The target was trehalose 6-phosphate phosphatase from Aegilops tauschii subsp. strangulata.

Target sequence (possibly a single domain): MRDAVRGVAQHFPTAIVSGRCRDKVFNFVKLEELYYAGSHGMDIKGPTKVSNHKVLCQPATEFLPVIQEVYETLTAKMESIPGAMVENNKFCLSVHFRCVEEAEWDALGREVKAVLEDYPKLCLTKGRKVLEIRPFIKWNKGNALKFLLKSLEYTLYKYKVHRNSTRPR

Starting minibinder sequence: RRRRRELEAQEYVPNDKIKVFLYRVKYDDDDDDDEDETVVMVVFVFDEEVSEDEKDDVLLEQFLRLLERLKGVPVIVIIIFQ

A model of the two together, with the target as the first chain:
């Protein structure tokens, strides 16, 4: 995967979007020339190779203490459910239940909802064999994509200028 | 700054777990650019269950197609892992 992404990135401005935290995505891809949007678009950072242009967008920063608190609570409660795993993705949490016995799925869901009753500013959504816990904020995937499009357009403009450097300005 | 006024989308679905979208983005600002009125945004959407080898095969194939079809056209790429 990394070699194919590198090939694309060498010719086109490129961004990666994931539900996982930005650091996990970067450690997997290891390309410094990309934009990375982790935590379902709530943690966006531009290329690290551009020293004079630093882009960072983290609209859920105020939720970091709450996310950590819920992570610790859920991790403790999920210890009693074989196969359950809580993943901390910095600005969001995922409760993975694919390896949990199917008869326990409803009970797992009820336990997670019970924990979240004390946290009305977090919302719960269901994915494919995962429960996603996110801050209830006015920043969605569309906002993240618009931000990335705008950022990549600036990168494309700079690339066009460098490519034309042999012409009089 | 420039305003985006139009998106045209084409969808290519190699299988039920992978989607590739091509969006043509036109800009309304004619006065200061000689050749930069259309940008193509290519969006790859990979389901979490797609294997790493399958991801590489799709990216390489679409990269080669991009080089042939879009030579000289401004392109940006977004890769989404679901």
């Amino acid at each position: 995967m990394r070699d194919a992404v590198r090939g694309v990135a060498q010719h086109f401005p490129t961004a990666i979007v994931s539900g996982r935290c930005r650091d996990k995505v970067f450690n997997f891809v290891k390309l410094e020339e990309l934009y990375y949007a982790g935590s379902h678009g709530m943690d966006i950072k531009g290329p690290t190779k551009v020293s004079n242009h630093k882009v960072l967008c983290q609209p859920a920063t105020e939720f970091l203490p709450v996310i950590q608190e819920v992570y610790e609570t859920l991790t403790a409660k999920m210890e009693s459910i074989p196969g359950a795993m809580v993943e901390n993705n910095k600005f969001c949490l995922s409760v993975h239940f694919r390896c949990v016995e199917e008869a326990e799925w409803d009970a797992l869901g009820r336990e997670v909802k019970a924990v979240l009753e004390d946290y009305p500013k977090l919302c719960l959504t269901k994915g494919r064999k995962v429960l996603e816990i996110r801050p209830f904020i006015k920043w969605n995937k569309g906002n993240a994509l618009k931000f990335l499009l705008k950022s990549l357009e600036y990168t494309l403009y700079k690339y066009k200028v460098h490519r034309n450097s042999t012409r009089p300005r | 700054r420039r305003r985006r006024r139009e998106l045209e989308a084409q969808e290519y679905v190699p299988n039920d777990k992978i989607k590739v979208f091509l969006y043509r983005v036109k800009y309304d600002d004619d006065d200061d650019d000689d050749e930069d009125e259309t940008v193509v945004m290519v969006v790859f959407v990979f389901d979490e269950e797609v294997s790493e080898d399958e991801k590489d095969d799709v990216l390489l194939e679409q990269f080669l197609r991009l080089l042939e079809r879009l030579k000289g056209v401004p392109v940006i790429v977004i890769i989404i892992f679901q």

All structures and changes in binding described here were computed, not measured.

The binder mutant Glu52→Phe + Ile76→Met + Val77→Thr was predicted to bind less well than the starting design, which remained the parent. Phe52 reached more of the target, including Met1, Val5 and Val29, and the binder shifted position. In its fourth strand, however, Met76 lost target Pro13 and Leu156, while Thr77 kept its backbone hydrogen bonds but lost target Phe12. Poorer hydrophobic packing along this strand may have outweighed the gain.

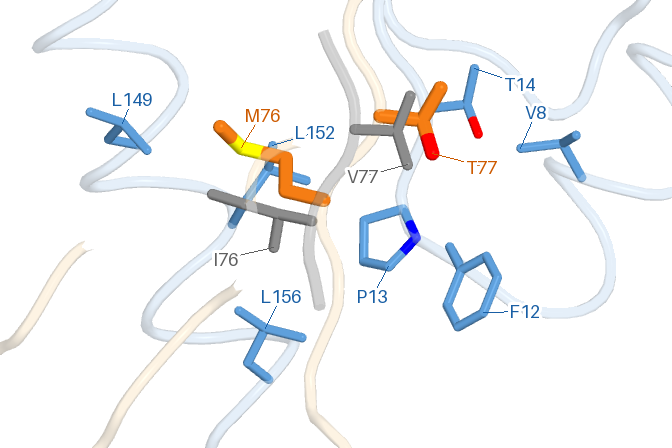
Val77→Thr and Ile76→Met, with old side chains in gray, new ones in orange and target residues, including Phe12, Pro13 and Leu156, in blue. Only one of the repeated predictions is pictured each time, with dashes for its possible hydrogen bonds; some don't hold up in repeat predictions, and the text doesn't count them.

Against the parent, Met41→Glu was computed to be better and was carried forward. Met41, in the binder's third strand, had only grazed target Leu149, whereas Glu41 packed against it, presumably through its methylene groups. Target Glu153 also exchanged a hydrogen bond with binder Tyr27 for a salt bridge with binder Arg2. Either change could have contributed.

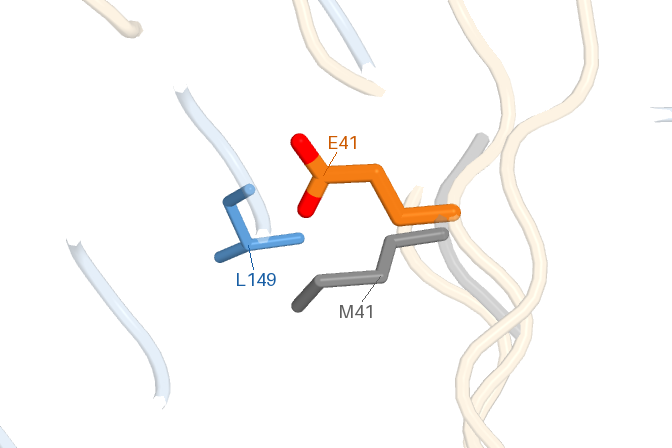
Met41→Glu beside target Leu149.

After Lys26→Val + Lys55→Val + Asp56→Ala, the modelled interface was plausibly more stable, and this mutant became the parent. In the binder's helix, Val55 gained a contact with target Met1, while Ala56 met that residue more lightly than Asp56 had. Position 26 made no lasting target contact before or after. A less charged helix face may have suited this nonpolar patch, although no mutation was tested alone.

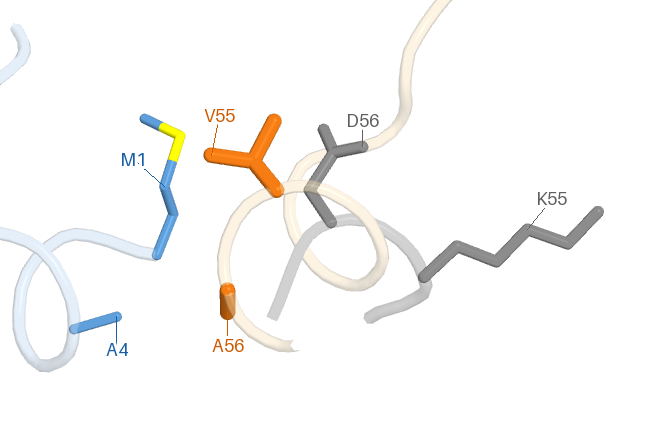
Asp56→Ala and Lys55→Val near target Met1 and Ala4, with the old binder superimposed on the new pose.

Ile78→Tyr was expected to leave the binder less able to bind and was not kept. This fourth-strand residue had rested against target Leu145, Leu149 and Leu152. Tyrosine added target Ala15 and Leu148 but gave up Leu149, and binder Val39 and Glu41 lost packing as well. The larger ring probably disturbed the fit against the target's leucine-rich helix.

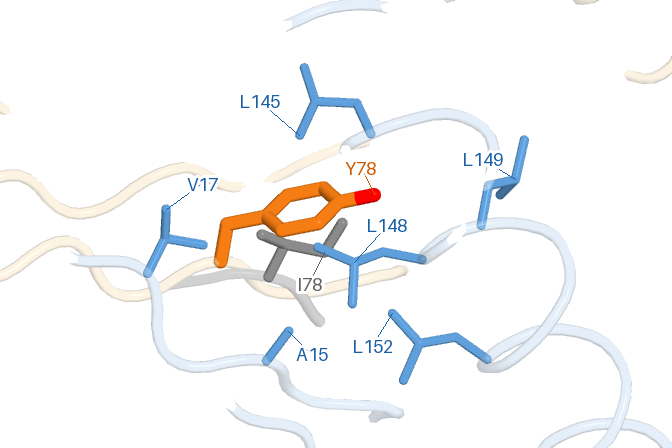
Ile78→Tyr among target Ala15, Leu145, Leu148, Leu149 and Leu152.

Compared with the parent, Arg2→Val + Leu59→Met + Ile76→Phe was predicted to be worse and was set aside. Val2 could not form the salt bridge to target Glu153, and Phe76 lost target Leu149 and Leu156. Met59 retained target Ala4 and Val5 and added Val8. The lost charge pair, a poorly fitting ring or both may have been responsible.

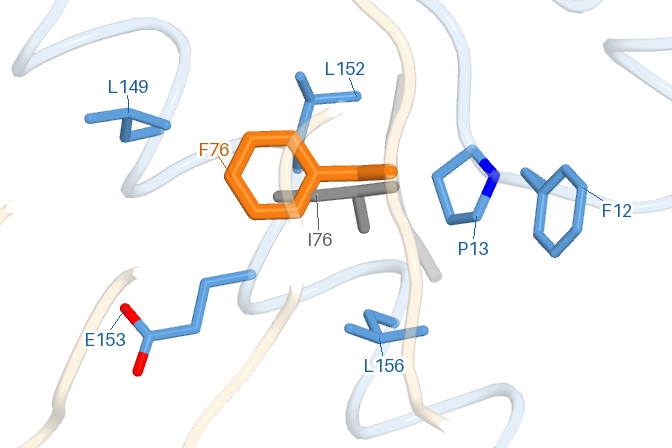
Ile76→Phe with target Pro13, Leu149, Leu152 and Leu156.

The interface after Val43→Ile + Leu60→Asn + Ile76→Val was predicted to be more stable, making this the new parent. Val76 kept target Pro13, Leu152 and Leu156 and traded Leu149 for Glu153, which again hydrogen-bonded to binder Tyr27 instead of pairing with Arg2. Asn60 touched target Ala4 more lightly than leucine had, and position 43 remained without a lasting contact. A small branched residue may have fitted position 76 well, but its effect was not isolated.

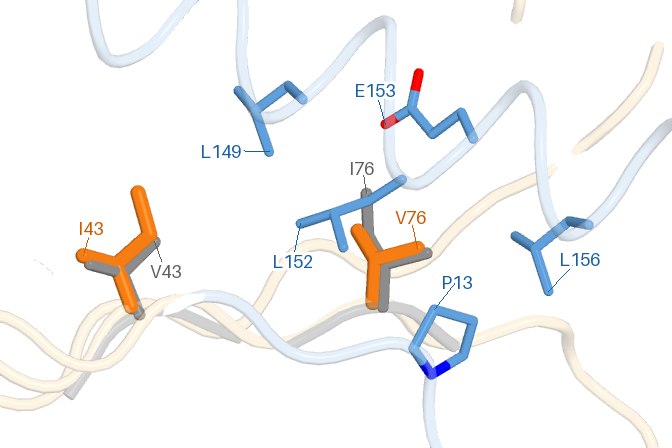
Ile76→Val and Val43→Ile with target Pro13, Leu149, Leu152, Glu153 and Leu156.

Val39→Lys + Leu59→Glu + Phe63→Leu was predicted to leave the binder far less able to bind, and the parent was retained. Lys39 formed a salt bridge with target Glu153, but Glu59 lost the contacts with target Ala4 and Val5. Leu63 reached only target Ala4, where phenylalanine had covered Gly7, Val8, His11 and Phe12. A charge on the binder helix's hydrophobic face may have loosened its packing.

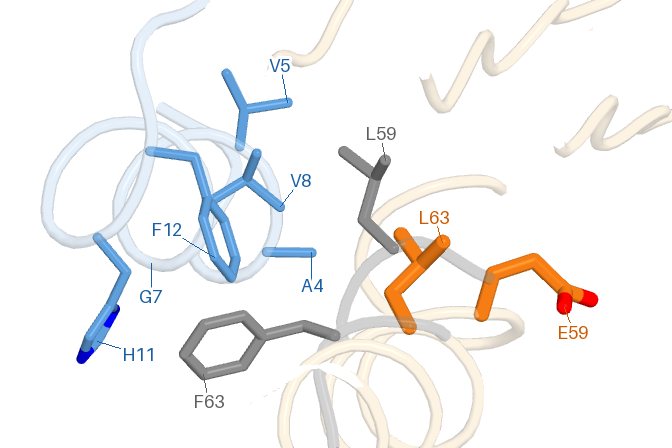
Phe63→Leu and Leu59→Glu opposite target Ala4, Val5, Gly7, Val8, His11 and Phe12.

Relative to the parent, Leu59→Arg was computed to be far worse and was discarded. Arginine kept target Ala4 but lost Val5, and elsewhere in the helix binder Glu52 and Phe63 lost target Phe28 and Gly7, respectively. This single mutation suggested that position 59 needed a nonpolar side chain, probably because a charge is costly to bury there.

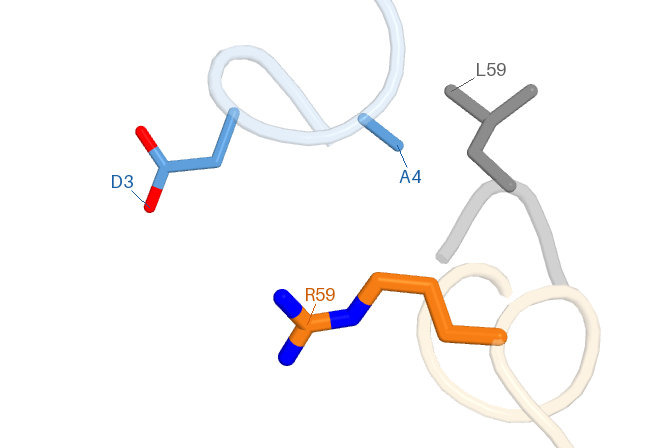
Leu59→Arg near target Asp3 and Ala4, with the old binder superimposed on the new pose.

With Val39→Met + Ala56→Phe + Ile79→Lys, the interface was predicted to be far less stable, and the parent stood. The mutant could not be placed reliably on the target, so its contacts were unknown. In the parent, Ile79 had packed against target Val5 and Thr14 while its backbone paired with Ala15 and Val17. Lysine may have disrupted that pairing, though the added bulk at position 56 could also have interfered.

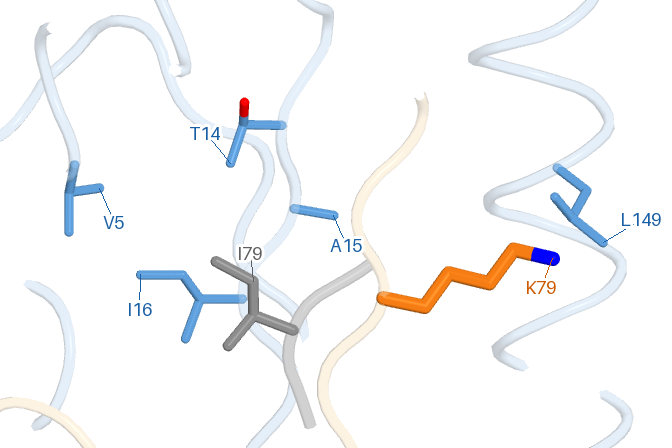
Ile79→Lys with target Val5, Thr14, Ala15, Ile16 and Leu149.

The Leu67→Asn + Val77→Asn + Ile79→Glu mutant was expected to be much less able to bind and was not kept. Again, no dependable binding arrangement emerged. Binder Leu67 had contacted target His11, and Val77 and Ile79 had lain against target Val5, Val8, Phe12 and Thr14. Making all three polar probably removed much of the hydrophobic support for the paired strands.

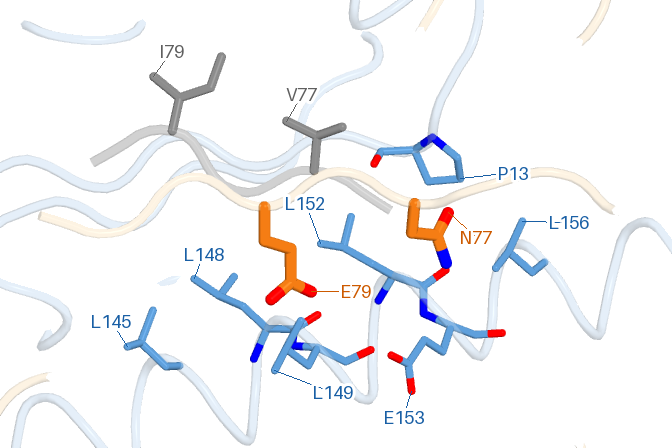
Val77→Asn and Ile79→Glu superimposed on the parent's pose, with target residues including Pro13, Leu145, Leu149 and Leu152.

Set against the parent, Glu52→Ala + Phe63→Leu + Ile80→Asp was predicted to be better and replaced it. Asp80 kept target Val17 and exchanged packing against Leu145 for a salt bridge with Lys141. Ala52 kept target Met1 but lost Phe28. Leu63 this time preserved all of phenylalanine's contacts, suggesting that it had not by itself caused the earlier large loss. The new salt bridge was a plausible, though unisolated, source of the gain.

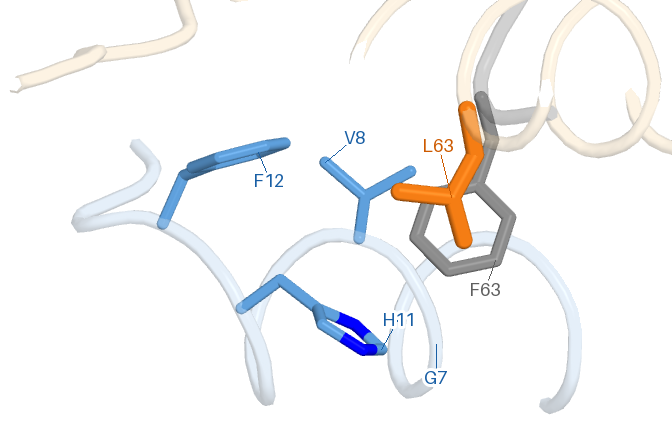
Phe63→Leu against target Gly7, Val8, His11 and Phe12.

After Val39→Thr + Glu49→Asp + Leu67→Arg, the modelled interface was about as stable as before, and the parent was unchanged. Thr39 only brushed target Glu153, against which valine had packed. Asp49 kept the salt bridge to target Arg128, and Arg67 retained packing against target His11 while adding a hydrogen bond to it. Small gains and losses may have cancelled.

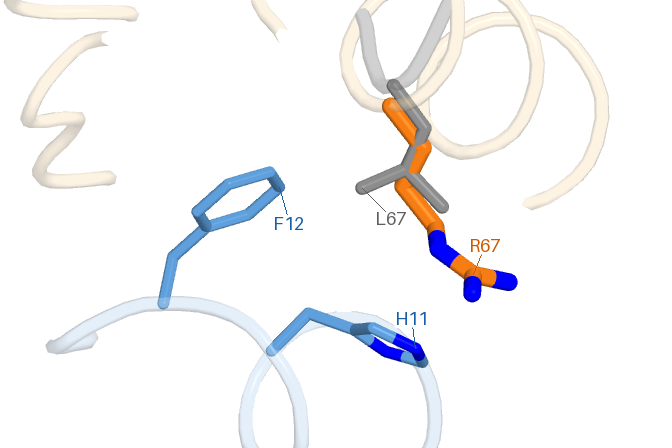
Leu67→Arg beside target His11 and Phe12.

Glu11→Leu + Leu22→Arg + Val39→Thr was predicted to weaken binding and was dropped. Binder position 11 still made no lasting target contact, Arg22 came just within reach of target Leu149, and Thr39 packed against target Glu153 as valine had. Binder Tyr27 lost its hydrogen bond to that glutamate, but the contacts otherwise offered little explanation.

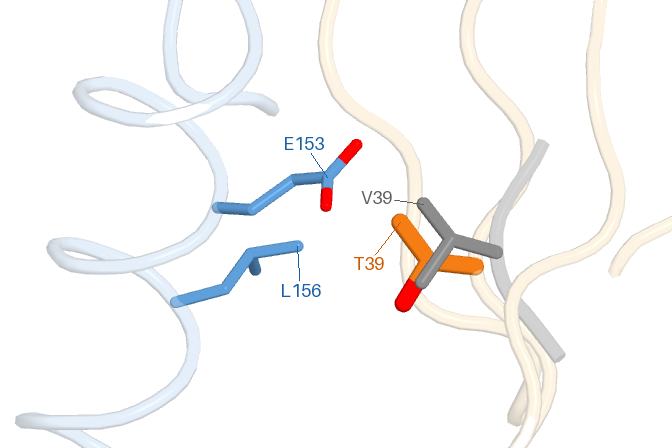
Val39→Thr near target Glu153 and Leu156.

Against the parent, Glu49→Trp + Ala56→Pro + Asp80→Thr was computed to be far worse and was rejected. No reliable complex was obtained. The mutations removed the carboxylates that had paired with target Arg128 and Lys141 and placed a proline in the binder's helix, where it could break backbone hydrogen bonding. Any of these might have contributed.

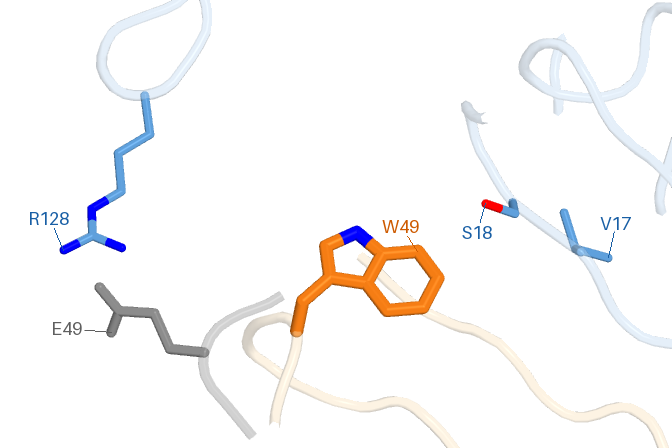
Glu49→Trp superimposed on the parent's pose, with target Val17, Ser18 and Arg128.

The interface after Glu49→Asp alone was predicted to be about as stable as before, and the parent was kept. The shorter side chain in this binder loop no longer packed against target Arg128 but preserved the salt bridge, suggesting that either acid could serve.

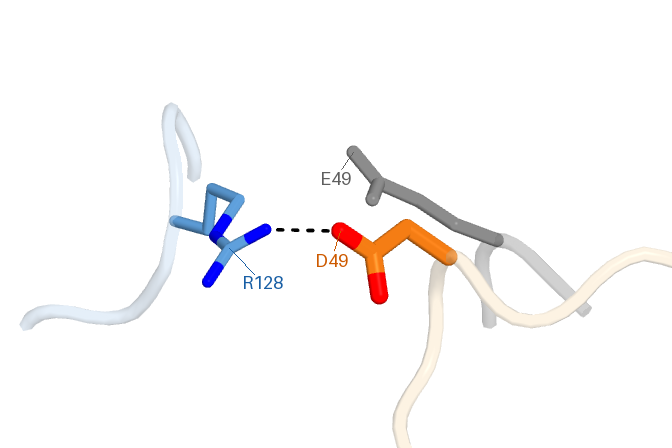
Glu49→Asp beside target Arg128.

The best design overall was predicted to bind far better than the starting one and carried Lys26→Val + Met41→Glu + Val43→Ile + Glu52→Ala + Lys55→Val + Asp56→Ala + Leu60→Asn + Phe63→Leu + Ile76→Val + Ile80→Asp.

Final sequence: RRRRRELEAQEYVPNDKIKVFLYRVVYDDDDDDDEDETVVEVIFVFDEEVSADEVADVLNEQLLRLLERLKGVPVVVIIDFQ

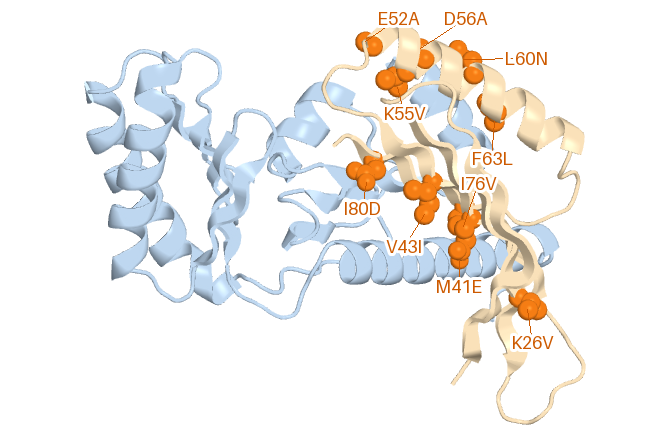
The final complex, with the target in pale blue, the binder in pale orange and side chains that differ from the start as orange spheres.

The predictions favored a binder whose fourth strand paired, through the backbones of Val77, Ile79 and Phe81, with target Pro13, Ala15 and Val17. Branched aliphatic residues suited binder positions 76 to 79, with 76 and 78 facing the target's leucine-rich helix. On the binder's helix, the favored design placed Val55, Leu59, Leu63 and Leu66 against the largely nonpolar target surface from Met1 to Phe12, and phenylalanine also fitted at 63. Around this core, it offered acids at 48 and 49 to target Arg128, Asp80 to target Lys141 and a Tyr27 hydrogen bond to target Glu153.

The predictions most directly disfavored a charge at binder position 59 and tyrosine at 78. On the weaker evidence of combined mutations, they also argued against methionine or phenylalanine at 76, polar or charged residues at 77 and 79, proline in the helix, and removing the acids at 49 and 80 together.